# A nanobody against the S1 domain of ribonuclease R

The target was the S1 motif domain of ribonuclease R from Chlamydia trachomatis serovar D.

Target sequence: ATLYKAFIITASPEGISFVLPEFCHEGFIPAAKLPQAYVLQTKIGLEELPEHLRPGAVISVQLASVTLLTQSIEWTLV

Starting nanobody, numbered sequentially along the chain: QWQLVESGGGLVQAGGSLRLSCTASGFTVSTHPMGWYRQTAGNEREWVAFIARGGFTSYADSVKGRFTISRDNAKNTVYLQMNSLKPEDTAVYYCATVRRLSPGSPFYEIYWGQGTPVTVSS

Predicted complex (target, then binder):
């Protein structure tokens, strides 16, 4: 599985918005697809987020699935 | 019809500055992610700088602190201000965006400009 370098735009109780510079693209990972520890960390608001979840933080993402029938793309945090 | 036209490249001494421009037509730069990439002979294109639709910017480690991406929505133009240039920055610079393969599709293709060459002499 290929890992991609991504930058966080925002981390919130809804999930992580990020950019994939290699593809000039913006992606999203819903909170339901994130570890339980993430959910707890985001309840404290943006000012209190850990540094690794703040805007500009570097994360690794992996393509989880591409579903052609529904035209959907899913990402996972690595 | 989409078009991206880069300009502003040229020859500059190390330590100097250049500003690259990327003027778009067929779409609005403020509603699309935009990026700058560069390529040297025999190598793959590498990402340099990115500006998201909402204005979030990010940079490759090799240029951070020296290059600045910005956007002028009135001119439908994206800029790359390149300061403290090094010979290693010598490359053809391309701007790019993404275009959906079809309306409503989650799949995109990268749409490239034609490139503008930059040479940094030592």
């Amino acid at each position: 599985a290929t890992l991609y370098k991504a930058f966080i735009i925002t981390a919130s109780p809804e999930g992580i918005s990020f950019v994939l510079p290699e593809f000039c693209h913006e992606g999203f990972i819903p909170a339901a697809k994130l570890p339980q520890a993430y959910v707890l960390q985001t309840k404290i608001g943006l000012e209190e987020l850990p540094e690794h979840l703040r805007p500009g933080a570097v994360i690794s993402v992996q393509l989880a699935s591409v579903t052609l029938l529904t035209q959907s793309i899913e990402w996972t945090l690595v | 019809q989409w078009q991206l036209v880069e300009s502003g490249g040229g020859l500059v001494q190390a330590g100097g500055s250049l500003r690259l421009s990327c003027t778009a037509s067929g779409f609005t730069v403020s509603t699309h992610p935009m990026g700058w990439y560069r390529q040297t002979a025999g190598n793959e294109r590498e990402w340099v700088a990115f500006i998201a639709r909402g204005g979030f910017t990010s940079y490759a480690d090799s240029v951070k602190g020296r290059f600045t991406i910005s956007r002028d929505n009135a001119k439908n133009t994206v800029y790359l201000q390149m300061n403290s240039l090094k010979p290693e920055d010598t490359a053809v610079y391309y701007c790019a965006t993404v275009r959906r393969l079809s309306p409503g599709s989650p799949f995109y293709e990268i749409y490239w400009g034609q490139g503008t060459p930059v040479t940094v002499s030592s």

Every structure described here, and every gain, loss or tie in binding, was estimated by computation rather than measured.

## CDR2 and the margins of the interface

The first design carried Arg53Thr/Ser58Arg. In the starting nanobody, which served as the reference, Arg53 made a salt bridge and a backbone hydrogen bond with target Glu26, and Ser58 lay against target Phe7. Predicted binding was judged about equivalent, so neither mutation was kept. Thr53 retained the backbone bond and replaced the salt bridge with another hydrogen bond and some packing, which may have compensated. Arg58 still met Phe7.

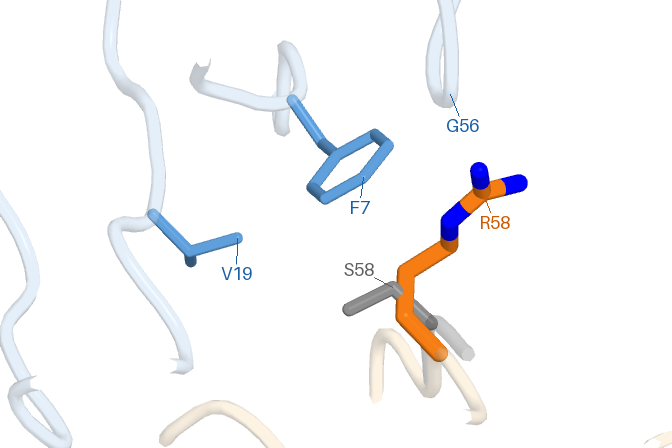
Ser58Arg, with the old side chain in gray, the new one in orange, and target Phe7, Val19 and Gly56 in blue. In every panel, a dashed line is a polar contact in that particular model; the description keeps to bonds found in a majority of the models.

Ala52Glu/Gly104Gln changed an alanine resting on target Glu26 and a glycine grazing target Gln71. In the prediction, this variant engaged the target less strongly than the reference did. It could not be placed reliably, but a carboxylate beside Glu26 may have caused crowding or repulsion.

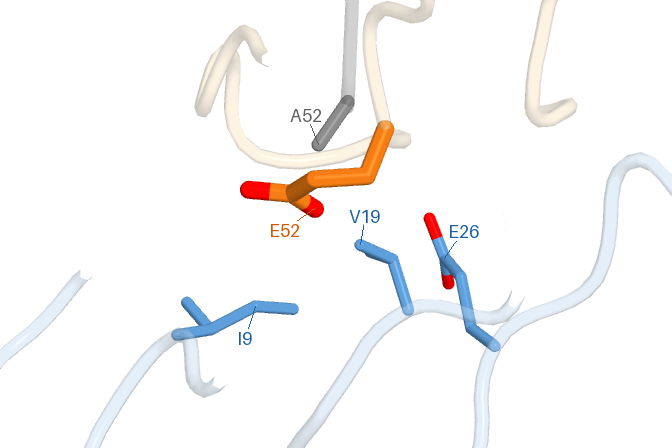
Ala52Glu beside target Ile9, Val19 and Glu26.

Met34Val/Gly35Phe altered two CDR1 residues that only brushed target Cys24. The variant was expected to bind less tightly than the reference. No dependable binding geometry emerged to explain this, although a phenyl ring may have been hard to fit where there had been no side chain.

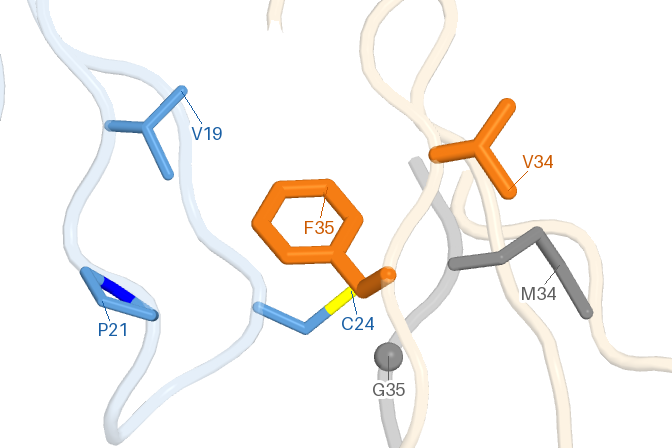
Met34Val/Gly35Phe near target Val19, Pro21 and Cys24.

Phe56Asn/Phe107Tyr involved two hydrophobic patches. Binder Phe56 covered target Phe7, Ile8, Ile9, Val19, Pro55 and Gly56, while binder Phe107 lay on target Val66, Leu68 and Ile73. Computed binding was judged far worse than that of the reference, and the bound arrangement was uncertain. A small, polar asparagine was probably a poor cover for the first patch, though the two mutations were not tested separately.

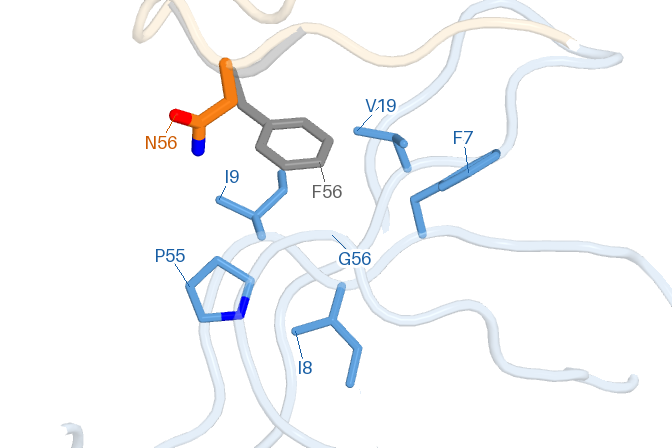
Phe56Asn, overlaid on the reference pose, with target Phe7, Ile9, Val19 and Pro55.

Tyr59Gln/Thr97Met replaced residues in marginal contact with target Phe7 and Cys24, respectively. As modelled, the variant engaged the target far less strongly than the reference did and had no clear placement. Such faint contacts did not explain so large a loss.

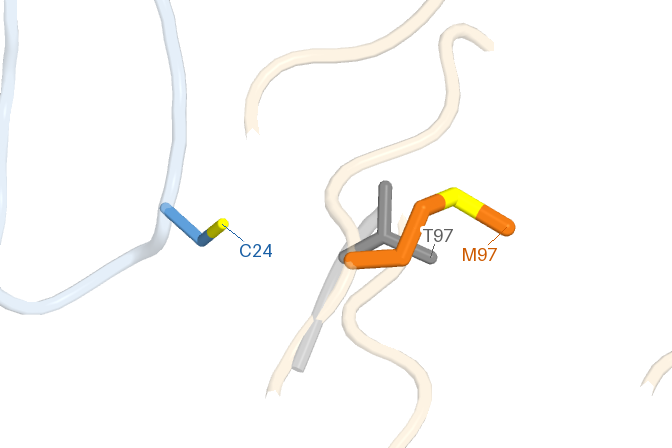
Thr97Met, overlaid on the reference pose, near target Cys24.

## CDR3 and the surface around target Cys24

Phe107Ile/Ile110Trp changed the ring lying on target Val66, Leu68 and Ile73 and the isoleucine touching target Phe23. This variant was expected to bind more tightly, and it became the reference. Ile107 held no lasting contact, but Trp110 reached both Phe23 and Cys24 of the target. Binder Trp47, Val98 and Pro106 also gained contacts with target Glu22, His25 and Val66, respectively. The broader packing may have outweighed what was lost at position 107.

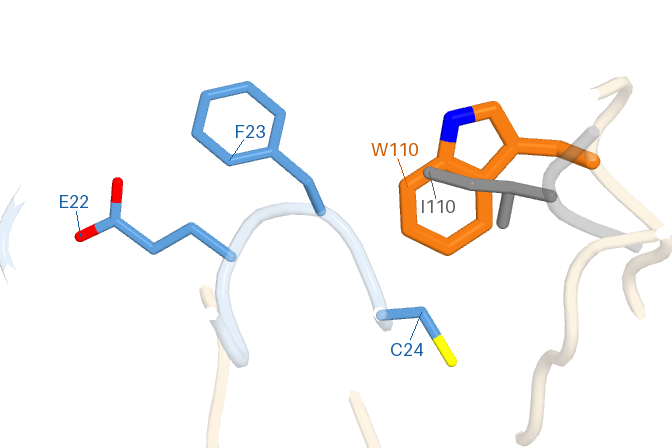
Ile110Trp beside target Glu22, Phe23 and Cys24.

Phe50Ile/Ile107Tyr was built on that design, in which Phe50 rested on target Val19, Pro21 and Cys24 and Ile107 lacked a steady partner. Predicted binding was judged better, making this the new reference. Ile50 kept the same partners, and Tyr107 reached target Leu68. Binder Pro33 now met target Glu26, and binder Arg100 hydrogen-bonded to target His25, although Val98 lost its packing and Trp47 left target Glu22. A smaller hydrophobe at 50 may have let the surfaces settle differently, or the restored ring at 107 may have helped. Tolerance of Tyr107 here also pointed to Asn56 as the likelier cause of the loss with Phe56Asn/Phe107Tyr.

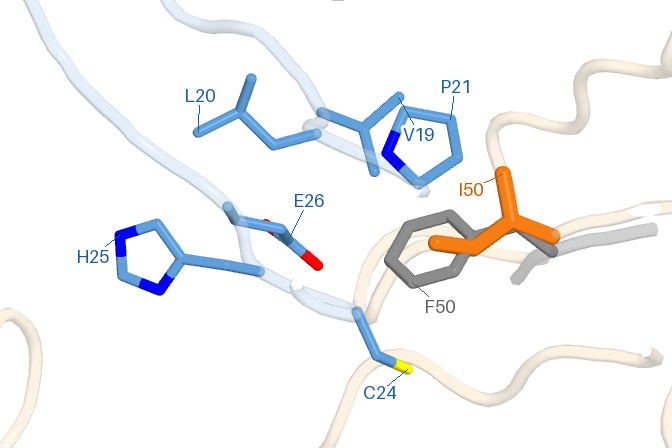
Phe50Ile with target Val19, Pro21, Cys24 and Glu26.

## The patches at target Ile9 and Phe23

Phe56Glu/Ser105Ala replaced the ring over target Phe7, Ile9, Val19, Pro55 and Gly56, along with a serine against target Gln71. The modelled variant engaged the target far less strongly than the reference did. Glu56 retained only Ile9, Ala105 merely skimmed target Leu68 and Gln71, and binder Ile50 and Arg100 lost target Pro21 and His25, respectively. The likely difficulty was a charge on a nonpolar surface, which offers nothing to replace the water a carboxylate gives up.

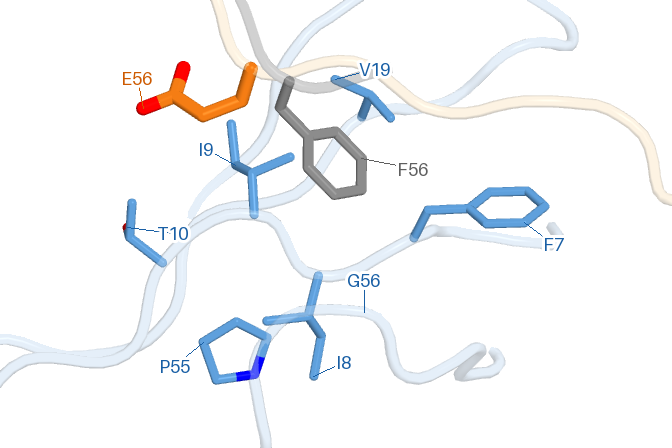
Phe56Glu among target Phe7, Ile9, Val19 and Pro55.

Met34Ile/Phe56Trp enlarged the same ring and changed the methionine at the edge of target Cys24. The variant was expected to bind less tightly than the reference. Ile34 remained peripheral, while Trp56 kept target Ile9, Pro55 and Gly56 but lost Phe7 and Val19. The larger ring thus reached less of the patch, suggesting a poorer fit in shape.

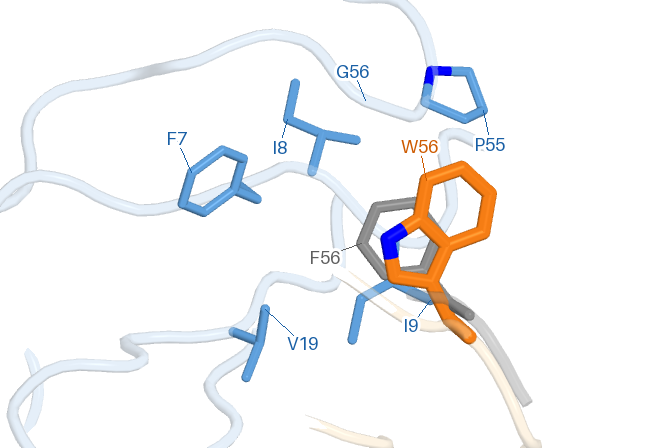
Phe56Trp with target Phe7, Ile9, Val19, Pro55 and Gly56.

Met34Arg/Trp110Arg substituted that peripheral methionine and the tryptophan that now spanned target Glu22, Phe23 and Cys24. Against the reference, computed binding was judged far worse, with no trustworthy pose. Arginine may have been a poor substitute for nonpolar packing on Phe23. Position 34 also usually points into a nanobody's core, where a charge could disturb the fold.

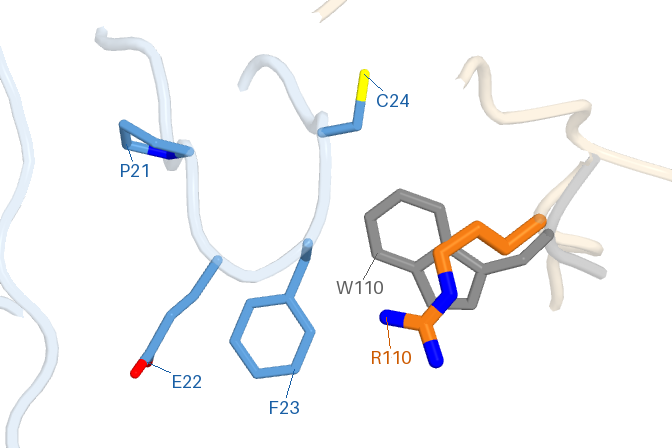
Trp110Arg, overlaid on the reference pose, beside target Glu22, Phe23 and Cys24.

Ala52Arg/Phe56Arg changed the alanine on target Glu26 and the ring on the target's Ile9 patch. In the prediction, this variant engaged the target far less strongly than the reference did. Its contacts could not be assigned with confidence. Any attraction between Arg52 and Glu26 was presumably outweighed by crowding at 52, charge on the hydrophobic patch, or both.

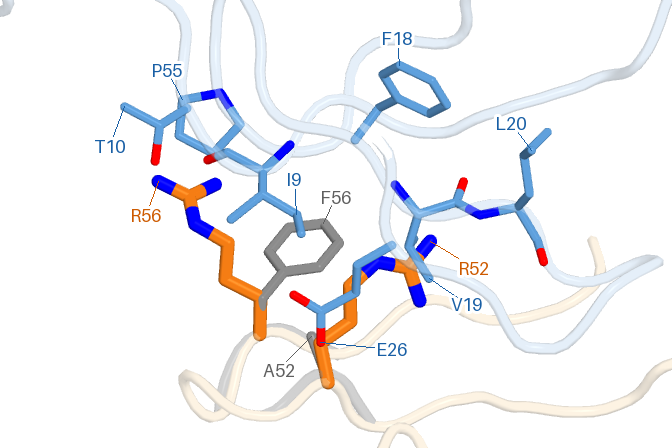
Ala52Arg/Phe56Arg, overlaid on the reference pose, with target Ile9, Val19, Glu26 and Pro55.

Phe56Val/Ser58Ala shrank both the side chain on that patch and the serine against target Phe7. The variant was expected to bind about as well as the reference, which stayed in place. Val56 touched target Ile9 and Pro55, and Ala58 kept Phe7. Binder Ala52 traded target Glu26 for Ile9, while binder Tyr107 gained target Gln71. An aromatic ring therefore seemed dispensable at 56 when the residue stayed nonpolar and other contacts adjusted.

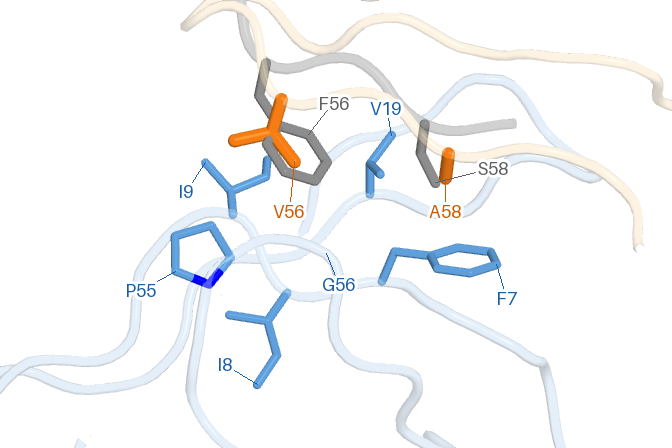
Phe56Val/Ser58Ala near target Phe7, Ile9, Val19 and Pro55.

Phe56Asp/Tyr108Ile paired another replacement over target Ile9 with a change to a tyrosine that grazed target Phe23. Predicted binding was judged far worse than that of the reference, and no convincing complex was obtained. The result echoed Glu56 and suggested that the patch disfavored a carboxylate, although Ile108 may have contributed.

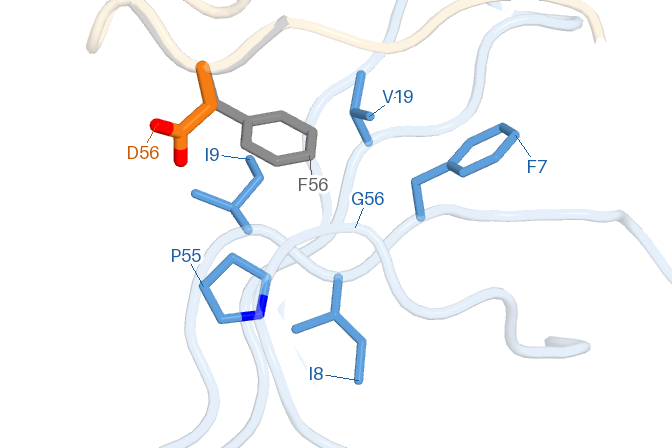
Phe56Asp, overlaid on the reference pose, among target Phe7, Ile9, Val19 and Pro55.

Phe56Asn/Trp110Arg exchanged the rings lying over target Ile9 and Phe23. As modelled, the variant engaged the target far less strongly than the reference did, and its position was unresolved. Each mutation had already appeared in a design with a large loss, consistent with both patches preferring nonpolar partners.

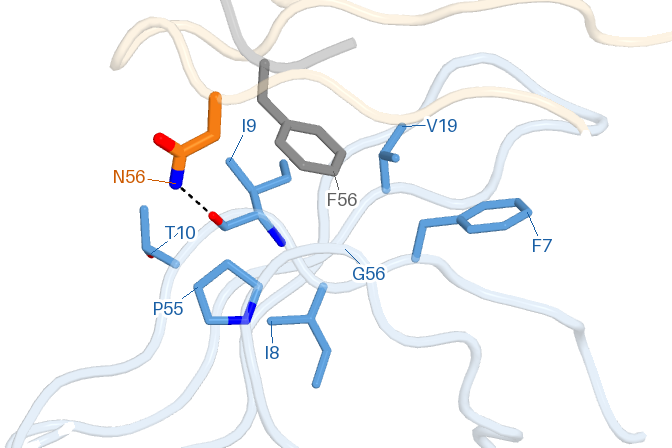
Phe56Asn with target Phe7, Ile9, Val19 and Pro55.

## The target stretch from Phe23 to Glu26

Pro33His/Leu101His changed a proline lying along target Cys24, His25 and Glu26 and a leucine just within reach of target Gln71. The variant was expected to bind less tightly than the reference. His33 hydrogen-bonded to Glu26 and met target Ile9 and Val19, but left Cys24 and His25, while His101 found no stable partner. Binder Trp47, Ile50 and Ala52 also swapped contacts. The new hydrogen bond apparently did not repay the rearranged packing.

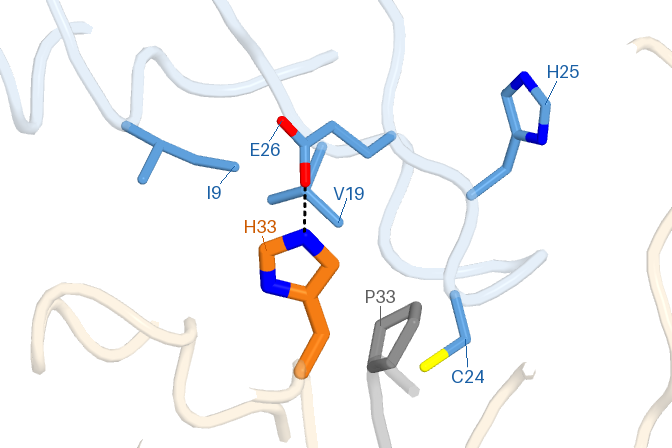
Pro33His with target Ile9, Val19, Cys24, His25 and Glu26.

Ala52His/Trp110Leu replaced the alanine against target Glu26 and the tryptophan across target Glu22, Phe23 and Cys24. Computed binding was judged far worse than that of the reference, with no reliable geometry. Every larger residue tried at 52 had accompanied a loss, so crowding was plausible, but an effect of leucine's shape at 110 could not be excluded.

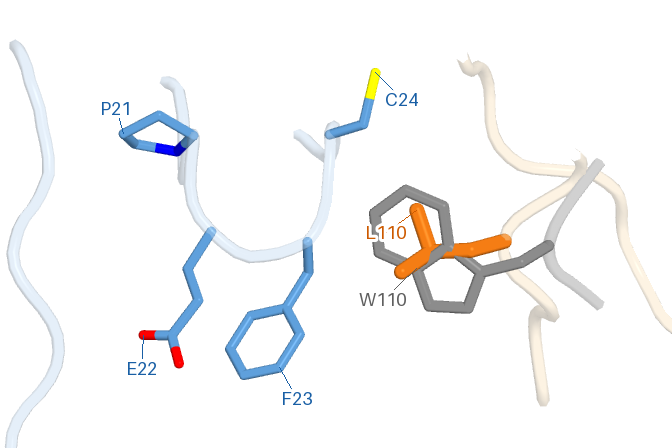
Trp110Leu beside target Pro21, Glu22, Phe23 and Cys24.

Val98Asp/Trp110Ile changed a valine that only skimmed target Phe23 and Cys24, and returned the tryptophan on that same stretch to isoleucine. The modelled variant engaged the target more strongly than the reference did, and both mutations were kept. Asp98 hydrogen-bonded to target His25, while Ile110 touched only Phe23. Binder Arg100 moved from His25 to bond with the backbone of target Gln71. Binder Pro106 and Tyr107 gained target Leu68 and Val66, respectively, and Ile50 lost target Pro21. The new hydrogen bonds and CDR3 packing may have outweighed the smaller contact at 110, though neither mutation could be credited alone.

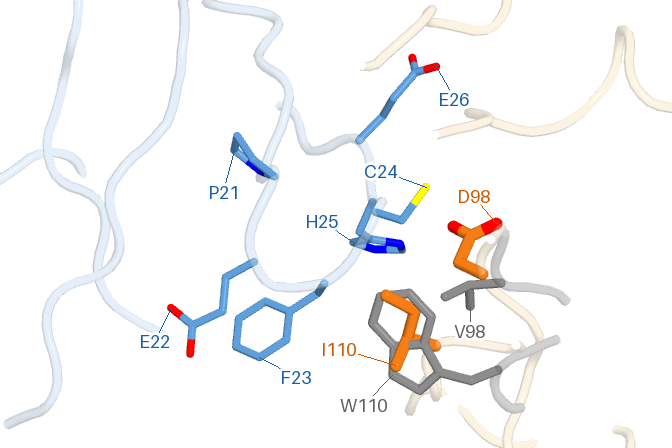
Val98Asp/Trp110Ile with target Phe23, Cys24 and His25.

## The whole interface

That design was the best overall and differed from the start by Phe50Ile/Val98Asp/Phe107Tyr. It was predicted to bind far better than the starting nanobody, with moderate confidence in the modelled interface.

Final sequence: QWQLVESGGGLVQAGGSLRLSCTASGFTVSTHPMGWYRQTAGNEREWVAIIARGGFTSYADSVKGRFTISRDNAKNTVYLQMNSLKPEDTAVYYCATDRRLSPGSPYYEIYWGQGTPVTVSS

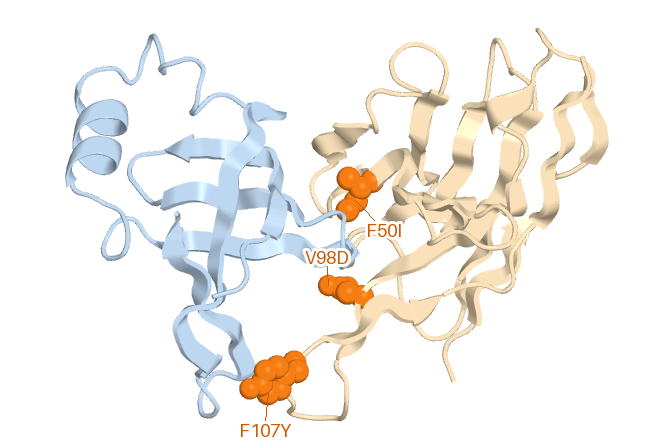
The final complex, with the target in pale blue, the binder in pale orange, and the side chains of Phe50Ile/Val98Asp/Phe107Tyr as orange spheres.

Because mutations always came in pairs, the preferences at single positions remained inferences. The predictions favored nonpolar cover on three parts of the target. The Ile9 patch suited phenylalanine at binder position 56, or valine alongside Ala58. Target Phe23 accepted isoleucine or tryptophan at 110, and the target surface around Val66 and Leu68 was covered by binder Pro106 and Tyr107. Binder Pro33, Trp47, Ile50 and a small Ala52 completed the central packing.

The favored polar groups each had a specific partner: binder Asp98 with target His25, binder Arg53 with target Glu26, and binder Tyr37 and Arg100 with the target backbone at Pro21 and Gln71. The predictions argued most strongly against charged or small polar residues at 56. They also disfavored designs with tryptophan at 56, larger residues at 52, arginine or leucine at 110, or the substitutions tried at CDR1 positions 33 to 35.